# Reshaping a nanobody against a DUF4258 domain-containing protein

The starting design is a 115-residue nanobody that rests all three of its binding loops (CDRs) and part of its framework on a DUF4258 domain-containing protein from an unclassified Bacteroidota bacterium. Every structure and binding outcome here comes from computer models rather than measurement.

Target: MKTTRYFEEERPVKHPEVSREQAAWVAQHFEHQRVQSCGRIRRWAFVEELDHYVRVILLSDGETLHNAFVDSNPEPLR

Starting design: QVQLQESGGGLVQAGGSLRLSCAVSGITISDYLMYWYRQAPGKQRELVAIIKRSGGTIYADSAKGRFTISRDNTKNTVYLQMDNLKPEDTAVYYCNARKLDMIYWGQGTQVTVSS

A model of the two together, with the target as the first chain:
Amino acid sequence: MKTTRYFEEERPVKHPEVSREQAAWVAQHFEHQRVQSCGRIRRWAFVEELDHYVRVILLSDGETLHNAFVDSNPEPLR
Amino acid sequence: QVQLQESGGGLVQAGGSLRLSCAVSGITISDYLMYWYRQAPGKQRELVAIIKRSGGTIYADSAKGRFTISRDNTKNTVYLQMDNLKPEDTAVYYCNARKLDMIYWGQGTQVTVSS
Repeated sequence: MKTTRYFEEERPVKHPEVSREQAAWVAQHFEHQRVQSCGRIRRWAFVEELDHYVRVILLSDGETLHNAFVDSNPEPLR
Repeated sequence: QVQLQESGGGLVQAGGSLRLSCAVSGITISDYLMYWYRQAPGKQRELVAIIKRSGGTIYADSAKGRFTISRDNTKNTVYLQMDNLKPEDTAVYYCNARKLDMIYWGQGTQVTVSS
């Protein structure tokens, strides 16, 4: 998958708990998806190794990872 | 060949109960995360419950306090006990098994809750 500069340079510092491989896995095998008003795409899946849901953020192309982090209160479960 | 077969759906009055079953063949359910999803007409498929390999459970807010996911590893079967059913629970309910890239879906069972 493609990635943004933020994903490569800032995300690992801010969200060290989620690996690039885990983020890519969630983007490809998501349980839920929501499109933001700006066109970015939020995807969620449960990541067993983390025992948490992970949210990934894709650009509007659906192919470029921008962010990934543990989501302790995932919107689709609300 | 992996097969997930849901059963136990039907028509029930509001306030009633149903128990769904998901009989699984071709995989051992204790090696998988086991899910219940549902989809109402015109809506996106939504999570209902998960049972983890550890036996721990996760529920969507709409299911908490009313639904119980469980499993019987000797029968290779997952259950969803649904109590205090509401018309909003009307949907096709799907069983799902996930392990890394291995994802299997059942065909679904219809639950209809009348007011």

Residues are numbered sequentially along each chain, without an antibody numbering scheme. CDR1 and CDR2 cover the target's Phe46 and Tyr53 and the acids Glu31, Glu48 and Asp51. CDR3 lies by the target's Trp25 and His29, while the framework meets its Leu77 and Arg78. Each design is compared with the baseline, the best design so far.

## L100K and D101F

Is the variant with L100K and D101F predicted to bind more tightly than the baseline? No, far less tightly. In the baseline's CDR3, Leu100 grazes the target's Trp25, while Asp101 hydrogen-bonds to Trp25 and His29. The variant has no reliable pose, and either replacement could be responsible.

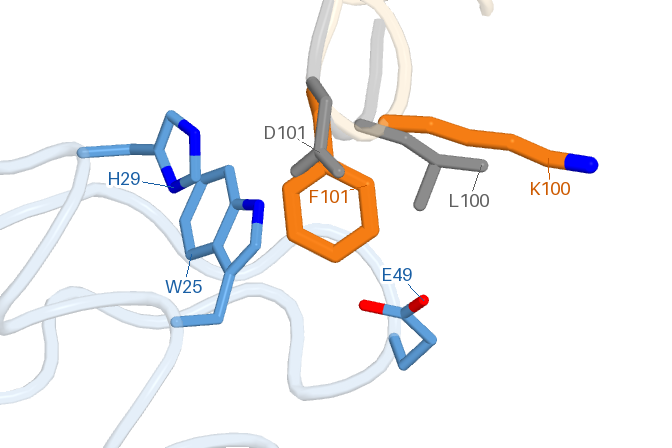
L100K and D101F overlaid on the baseline's pose near target Trp25, His29 and Glu49, with old side chains gray, new ones orange and target residues blue. In every panel, a dashed line is a polar contact in that particular model; a bond that most other predictions lack is treated as absent in the text.

## D101F

Is D101F alone expected to make binding worse? Yes, much worse. Phenylalanine's side chain cannot make the hydrogen bonds that the binder's Asp101 makes to the target's Trp25 and His29, and no convincing complex forms. This baseline apparently cannot spare those bonds.

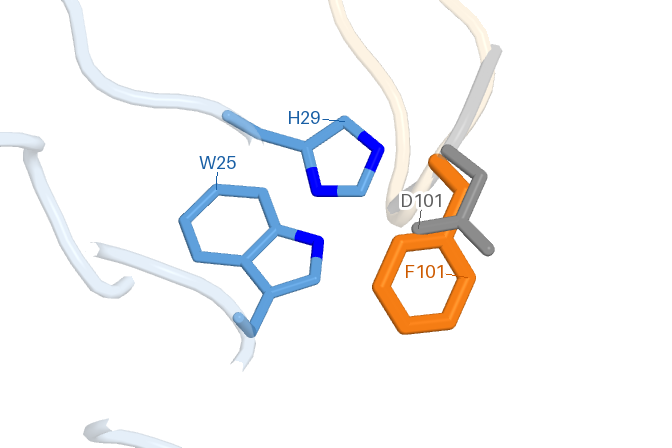
D101F overlaid on the baseline's pose, with target Trp25 and His29.

## I58V and R98V

Do I58V and R98V undermine the baseline's predicted binding? Yes, severely. Ile58 in CDR2 lies against the target's Phe46 and Leu77, and Arg98 in CDR3 hydrogen-bonds to the backbone of its His29. Valine shortens both side chains and removes arginine's donor groups. The pose becomes uncertain, and the two effects cannot be separated.

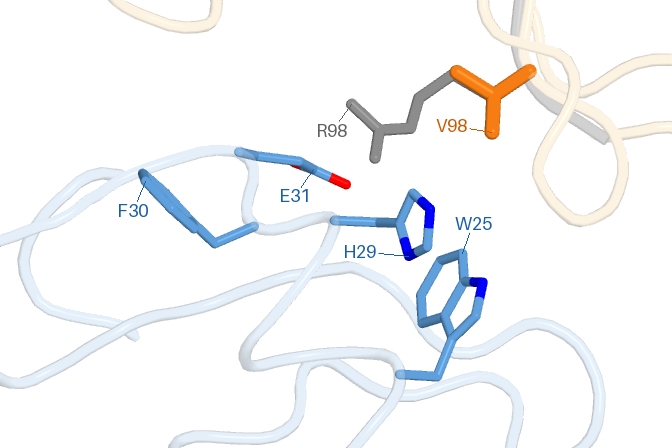
R98V overlaid on the baseline's pose, with target Trp25, His29, Phe30 and Glu31.

## Y35L

Will Y35L let the binder engage the target more strongly? No, far less strongly, the model predicts. Tyr35 in CDR1 both presses against and hydrogen-bonds to Glu31, on a strand of the target. Leucine is shorter and offers that acid no polar partner, which may be why no dependable pose emerges.

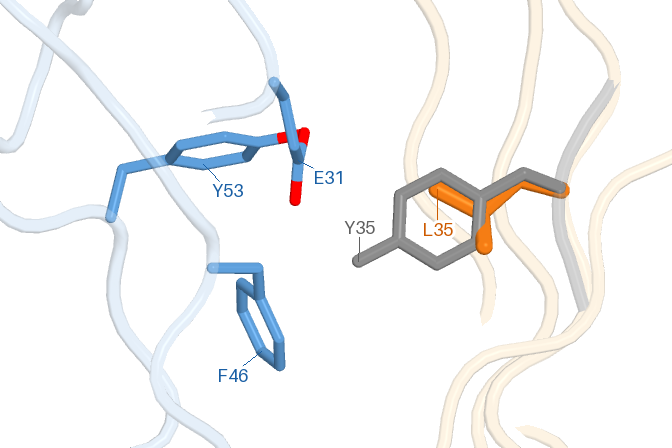
Y35L overlaid on the baseline's pose, with target Glu31, Phe46 and Tyr53.

## R53Y

Is the R53Y variant predicted to bind more tightly or more loosely than the baseline? Much more loosely. Arg53 in CDR2 forms a salt bridge with Glu48, on a helix of the target. Tyrosine retains bulk but has no positive charge, and the binder finds no clear placement. The charge pairing probably matters here.

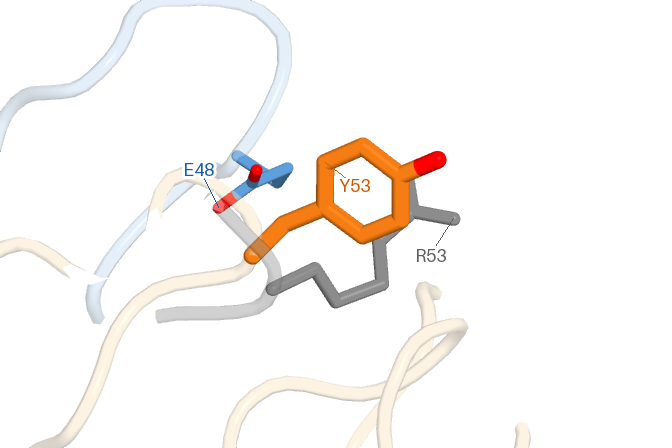
R53Y beside target Glu48.

## K52Y

Suppose K52Y is introduced: is binding predicted to drop? Yes, steeply. Lys52 in CDR2 does two jobs, lying against the target's Phe46 and forming a salt bridge with its Asp51. Tyrosine might suit an aromatic neighbor, but it cannot balance the acid's charge, and the variant yields no trustworthy complex.

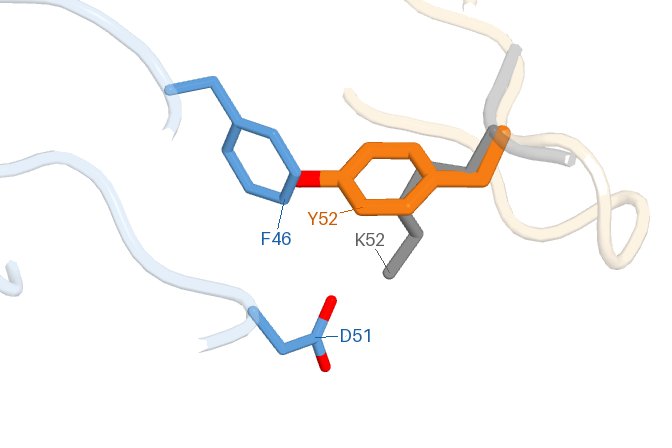
K52Y overlaid on the baseline's pose, with target Phe46 and Asp51.

## Y35F

Does the Y35F variant bind more tightly than the baseline in the model? No, far less tightly, with no settled pose. This is a revealing comparison, because phenylalanine keeps the ring of the binder's Tyr35 and removes only its hydroxyl. The hydrogen bond to the target's Glu31 therefore looks like the crucial feature.

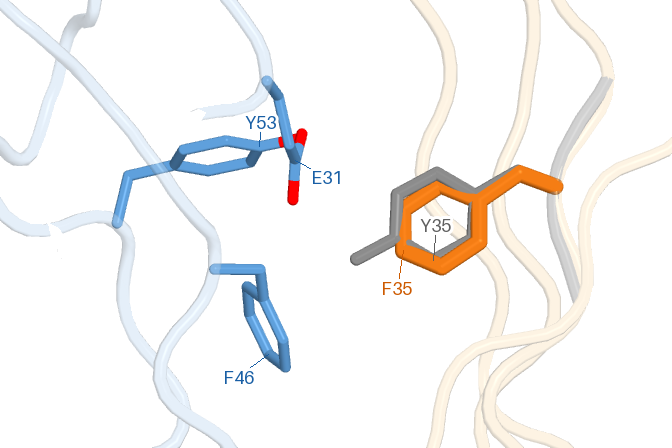
Y35F overlaid on the baseline's pose, with target Glu31, Phe46 and Tyr53.

## S54T and D101F

Is the variant with S54T and D101F expected to bind worse? Yes, far worse. Ser54 in CDR2 has no lasting contact with the target, whereas the binder's Asp101 again gives up its hydrogen bonds to the target's Trp25 and His29. The pose is unresolved, as with D101F alone, so threonine provides no rescue.

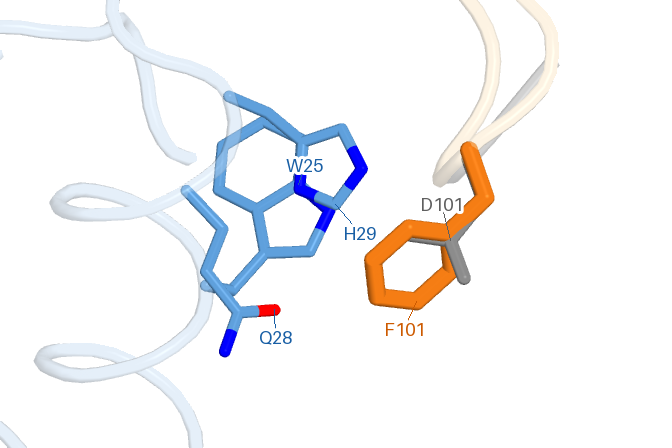
D101F overlaid on the baseline's pose, with target Trp25, Gln28 and His29.

## Y35E

Does Y35E undermine what the baseline does well? Yes, predicted binding falls sharply, and no credible pose remains. Glutamate is polar, but when charged it cannot donate a hydrogen bond to the target's Glu31 as the binder's Tyr35 does. The two acids may also repel each other.

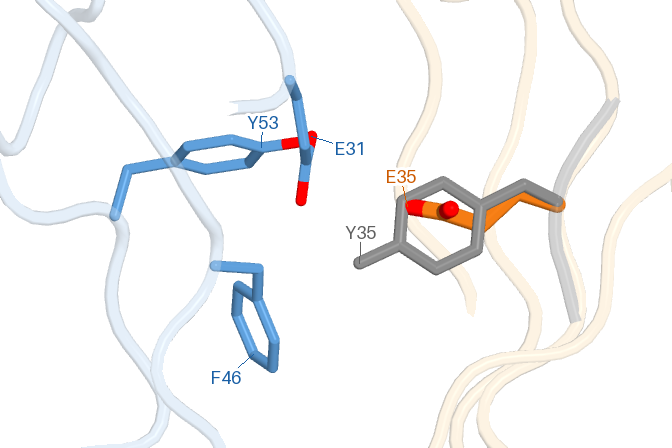
Y35E overlaid on the baseline's pose, with target Glu31, Phe46 and Tyr53.

## Y35G and L100G

Will Y35G and L100G strengthen the modeled binding? No, they weaken it greatly. Glycine removes the side chains through which the binder's Tyr35 holds the target's Glu31 and its Leu100 brushes Trp25. The complex is poorly defined. Earlier results make the missing tyrosine a likely cause, though L100G may contribute.

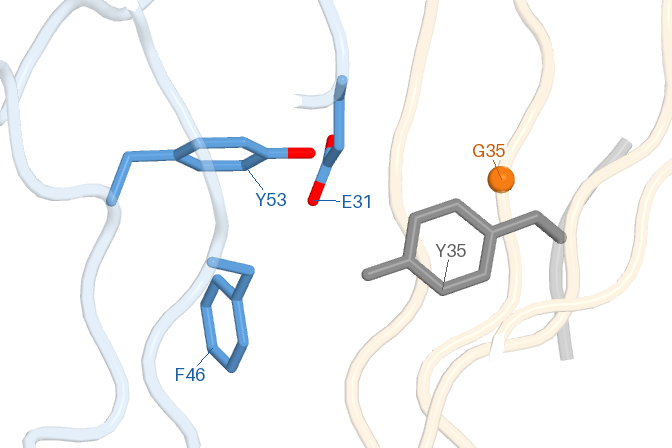
Y35G with target Glu31, Phe46 and Tyr53.

## I58L

Is the I58L variant predicted to bind more tightly or more loosely? Neither; it binds about as well. Leu58 in CDR2 keeps isoleucine's contact with the target's Phe46 but loses the one with Leu77, while framework Leu47 gains contact with the target's Pro76. These shifts may roughly cancel, and the baseline keeps isoleucine.

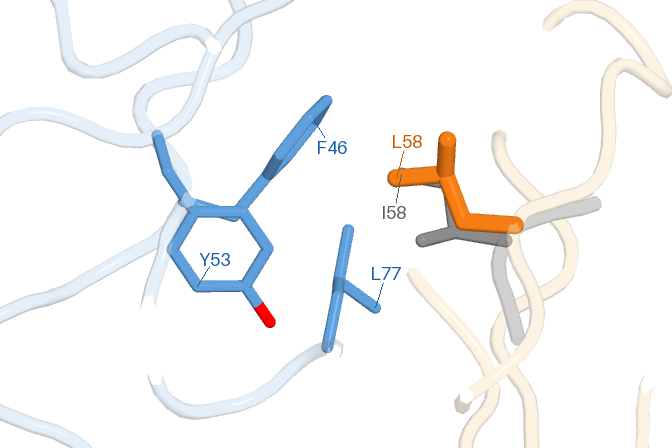
I58L with target Phe46, Tyr53 and Leu77.

## I58M and L100K

Suppose I58M and L100K are introduced: is binding predicted to drop? No, it is predicted to rise. Where the binder's Ile58 touches the target's Phe46 and Leu77, Met58 touches Phe46 and Tyr53. Methionine's longer, flexible chain may fit better against these two rings. The binder's Lys100 only skims the target's Trp25, as leucine did.

The contacts point toward methionine, but this comparison cannot divide the credit. Both replacements are carried into the new baseline.

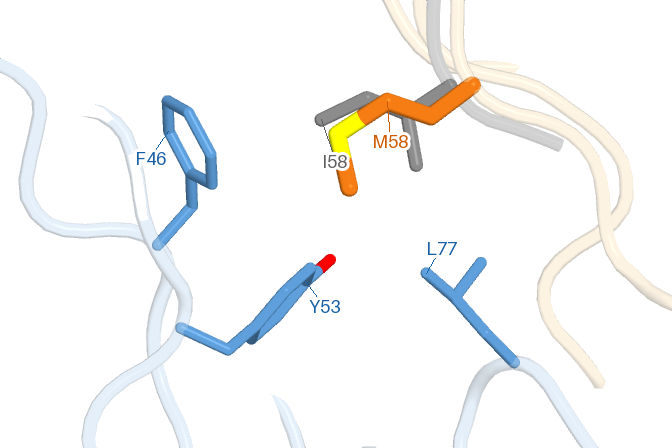
I58M with target Phe46, Tyr53 and Leu77.

## R98W

Is the R98W variant expected to bind more tightly than this baseline? No, far less tightly. Arg98 in CDR3 hydrogen-bonds to the backbone of the target's His29, and with tryptophan the binder has no reliable position. A broad, rigid ring probably cannot reproduce arginine's long reach and charged tip, features that valine also lacks.

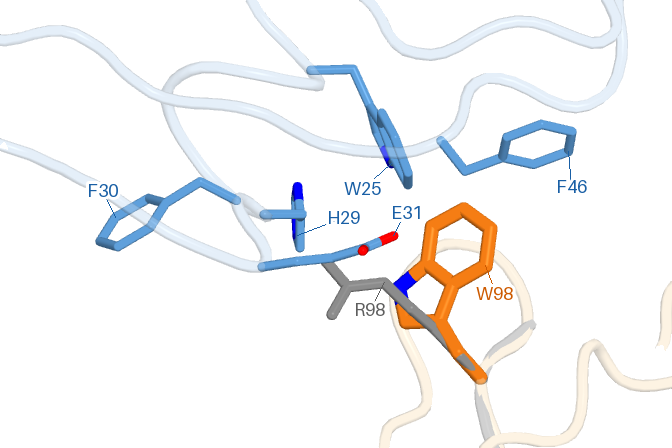
R98W overlaid on the baseline's pose, with target Trp25, His29, Phe30, Glu31 and Phe46.

## K52G

Is K52G predicted to make binding worse? Yes, much worse, leaving no believable pose. Glycine gives up both the contact of the binder's Lys52 with the target's Phe46 and its salt bridge to Asp51. With a large and a tiny neutral residue faring alike, the lost charge is a plausible common cause.

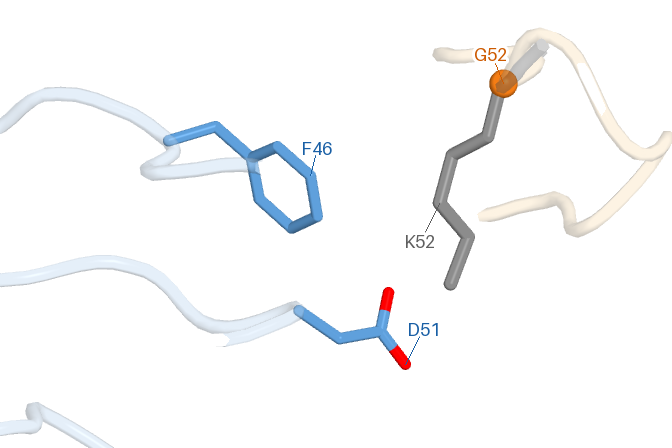
K52G overlaid on the baseline's pose, with target Phe46 and Asp51.

## D101F with Met58 and Lys100 in place

Does D101F undermine this baseline's predicted binding? No, it builds on it. The binder trades Asp101's hydrogen bonds for a phenylalanine ring nestled against the target's Trp25 and His29, both aromatic themselves. The binder's Lys100 also settles against Trp25. D101F joins the baseline.

The earlier design with L100K and D101F differs from this one only in having Ile58, so Met58 makes the difference between them. Perhaps it secures the binder enough for CDR3 to exchange hydrogen bonds for ring packing, although the contacts do not show how.

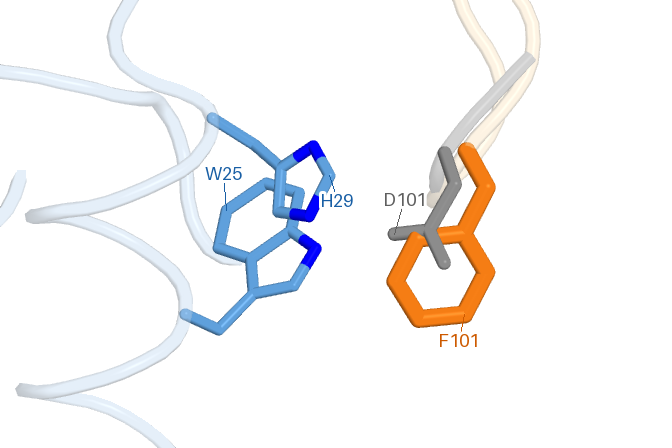
D101F with target Trp25 and His29.

## M102D

Will M102D let the binder engage the target more strongly? No, about as strongly, by prediction. Neither methionine nor aspartate at this CDR3 position keeps steady contact with the target, which probably explains why such different chemistry matters so little. The baseline retains Met102.

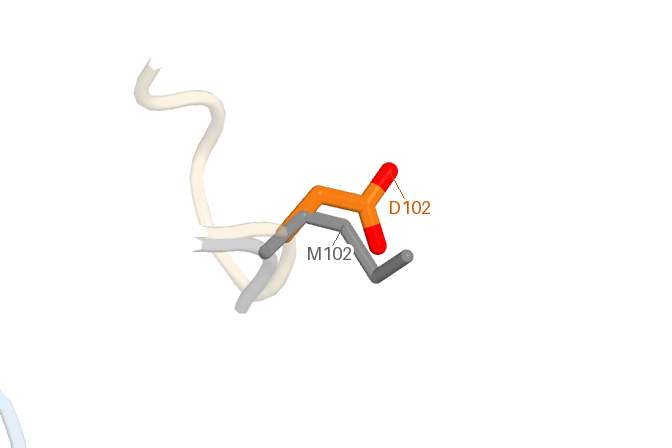
M102D, with no target residue near enough to be drawn.

## The resulting design

The best design carries I58M, L100K and D101F. It is predicted to bind far better than the starting design, though its interface is modeled with only moderate confidence.

Final design: QVQLQESGGGLVQAGGSLRLSCAVSGITISDYLMYWYRQAPGKQRELVAIIKRSGGTMYADSAKGRFTISRDNTKNTVYLQMDNLKPEDTAVYYCNARKKFMIYWGQGTQVTVSS

In the final model, the binder's Met58 touches the target's Phe46, Tyr53 and Leu77. Lys100 forms a salt bridge with the target's Glu49 and a backbone hydrogen bond to Trp25, while Arg98 now rests against the target's Glu31.

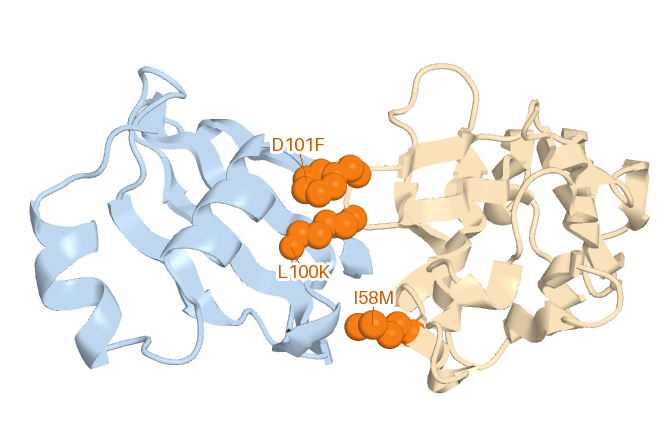
The whole final complex, with the target pale blue, the binder pale orange and side chains that differ from the start as orange spheres.

## What this target wants from a binder

The predictions favor specific partners for the target's acids: tyrosine, with its hydroxyl, at binder position 35 for Glu31, lysine at 52 for Asp51, and arginine at 53 for Glu48. They also favor keeping the binder's Arg98 near the target's His29 and Glu31. Lys100 can pair with the target's Glu49, although its separate benefit is untested.

Around the target's Phe46, Tyr53 and Leu77, the models prefer a long, flexible, hydrophobic methionine at binder position 58. With Met58 and Lys100 present, they favor phenylalanine at 101 against the target's Trp25 and His29. The changes they discourage are removing the binder's hydroxyl at 35, neutralizing 52, 53 or 98, and giving up Asp101 for phenylalanine while isoleucine remains at 58.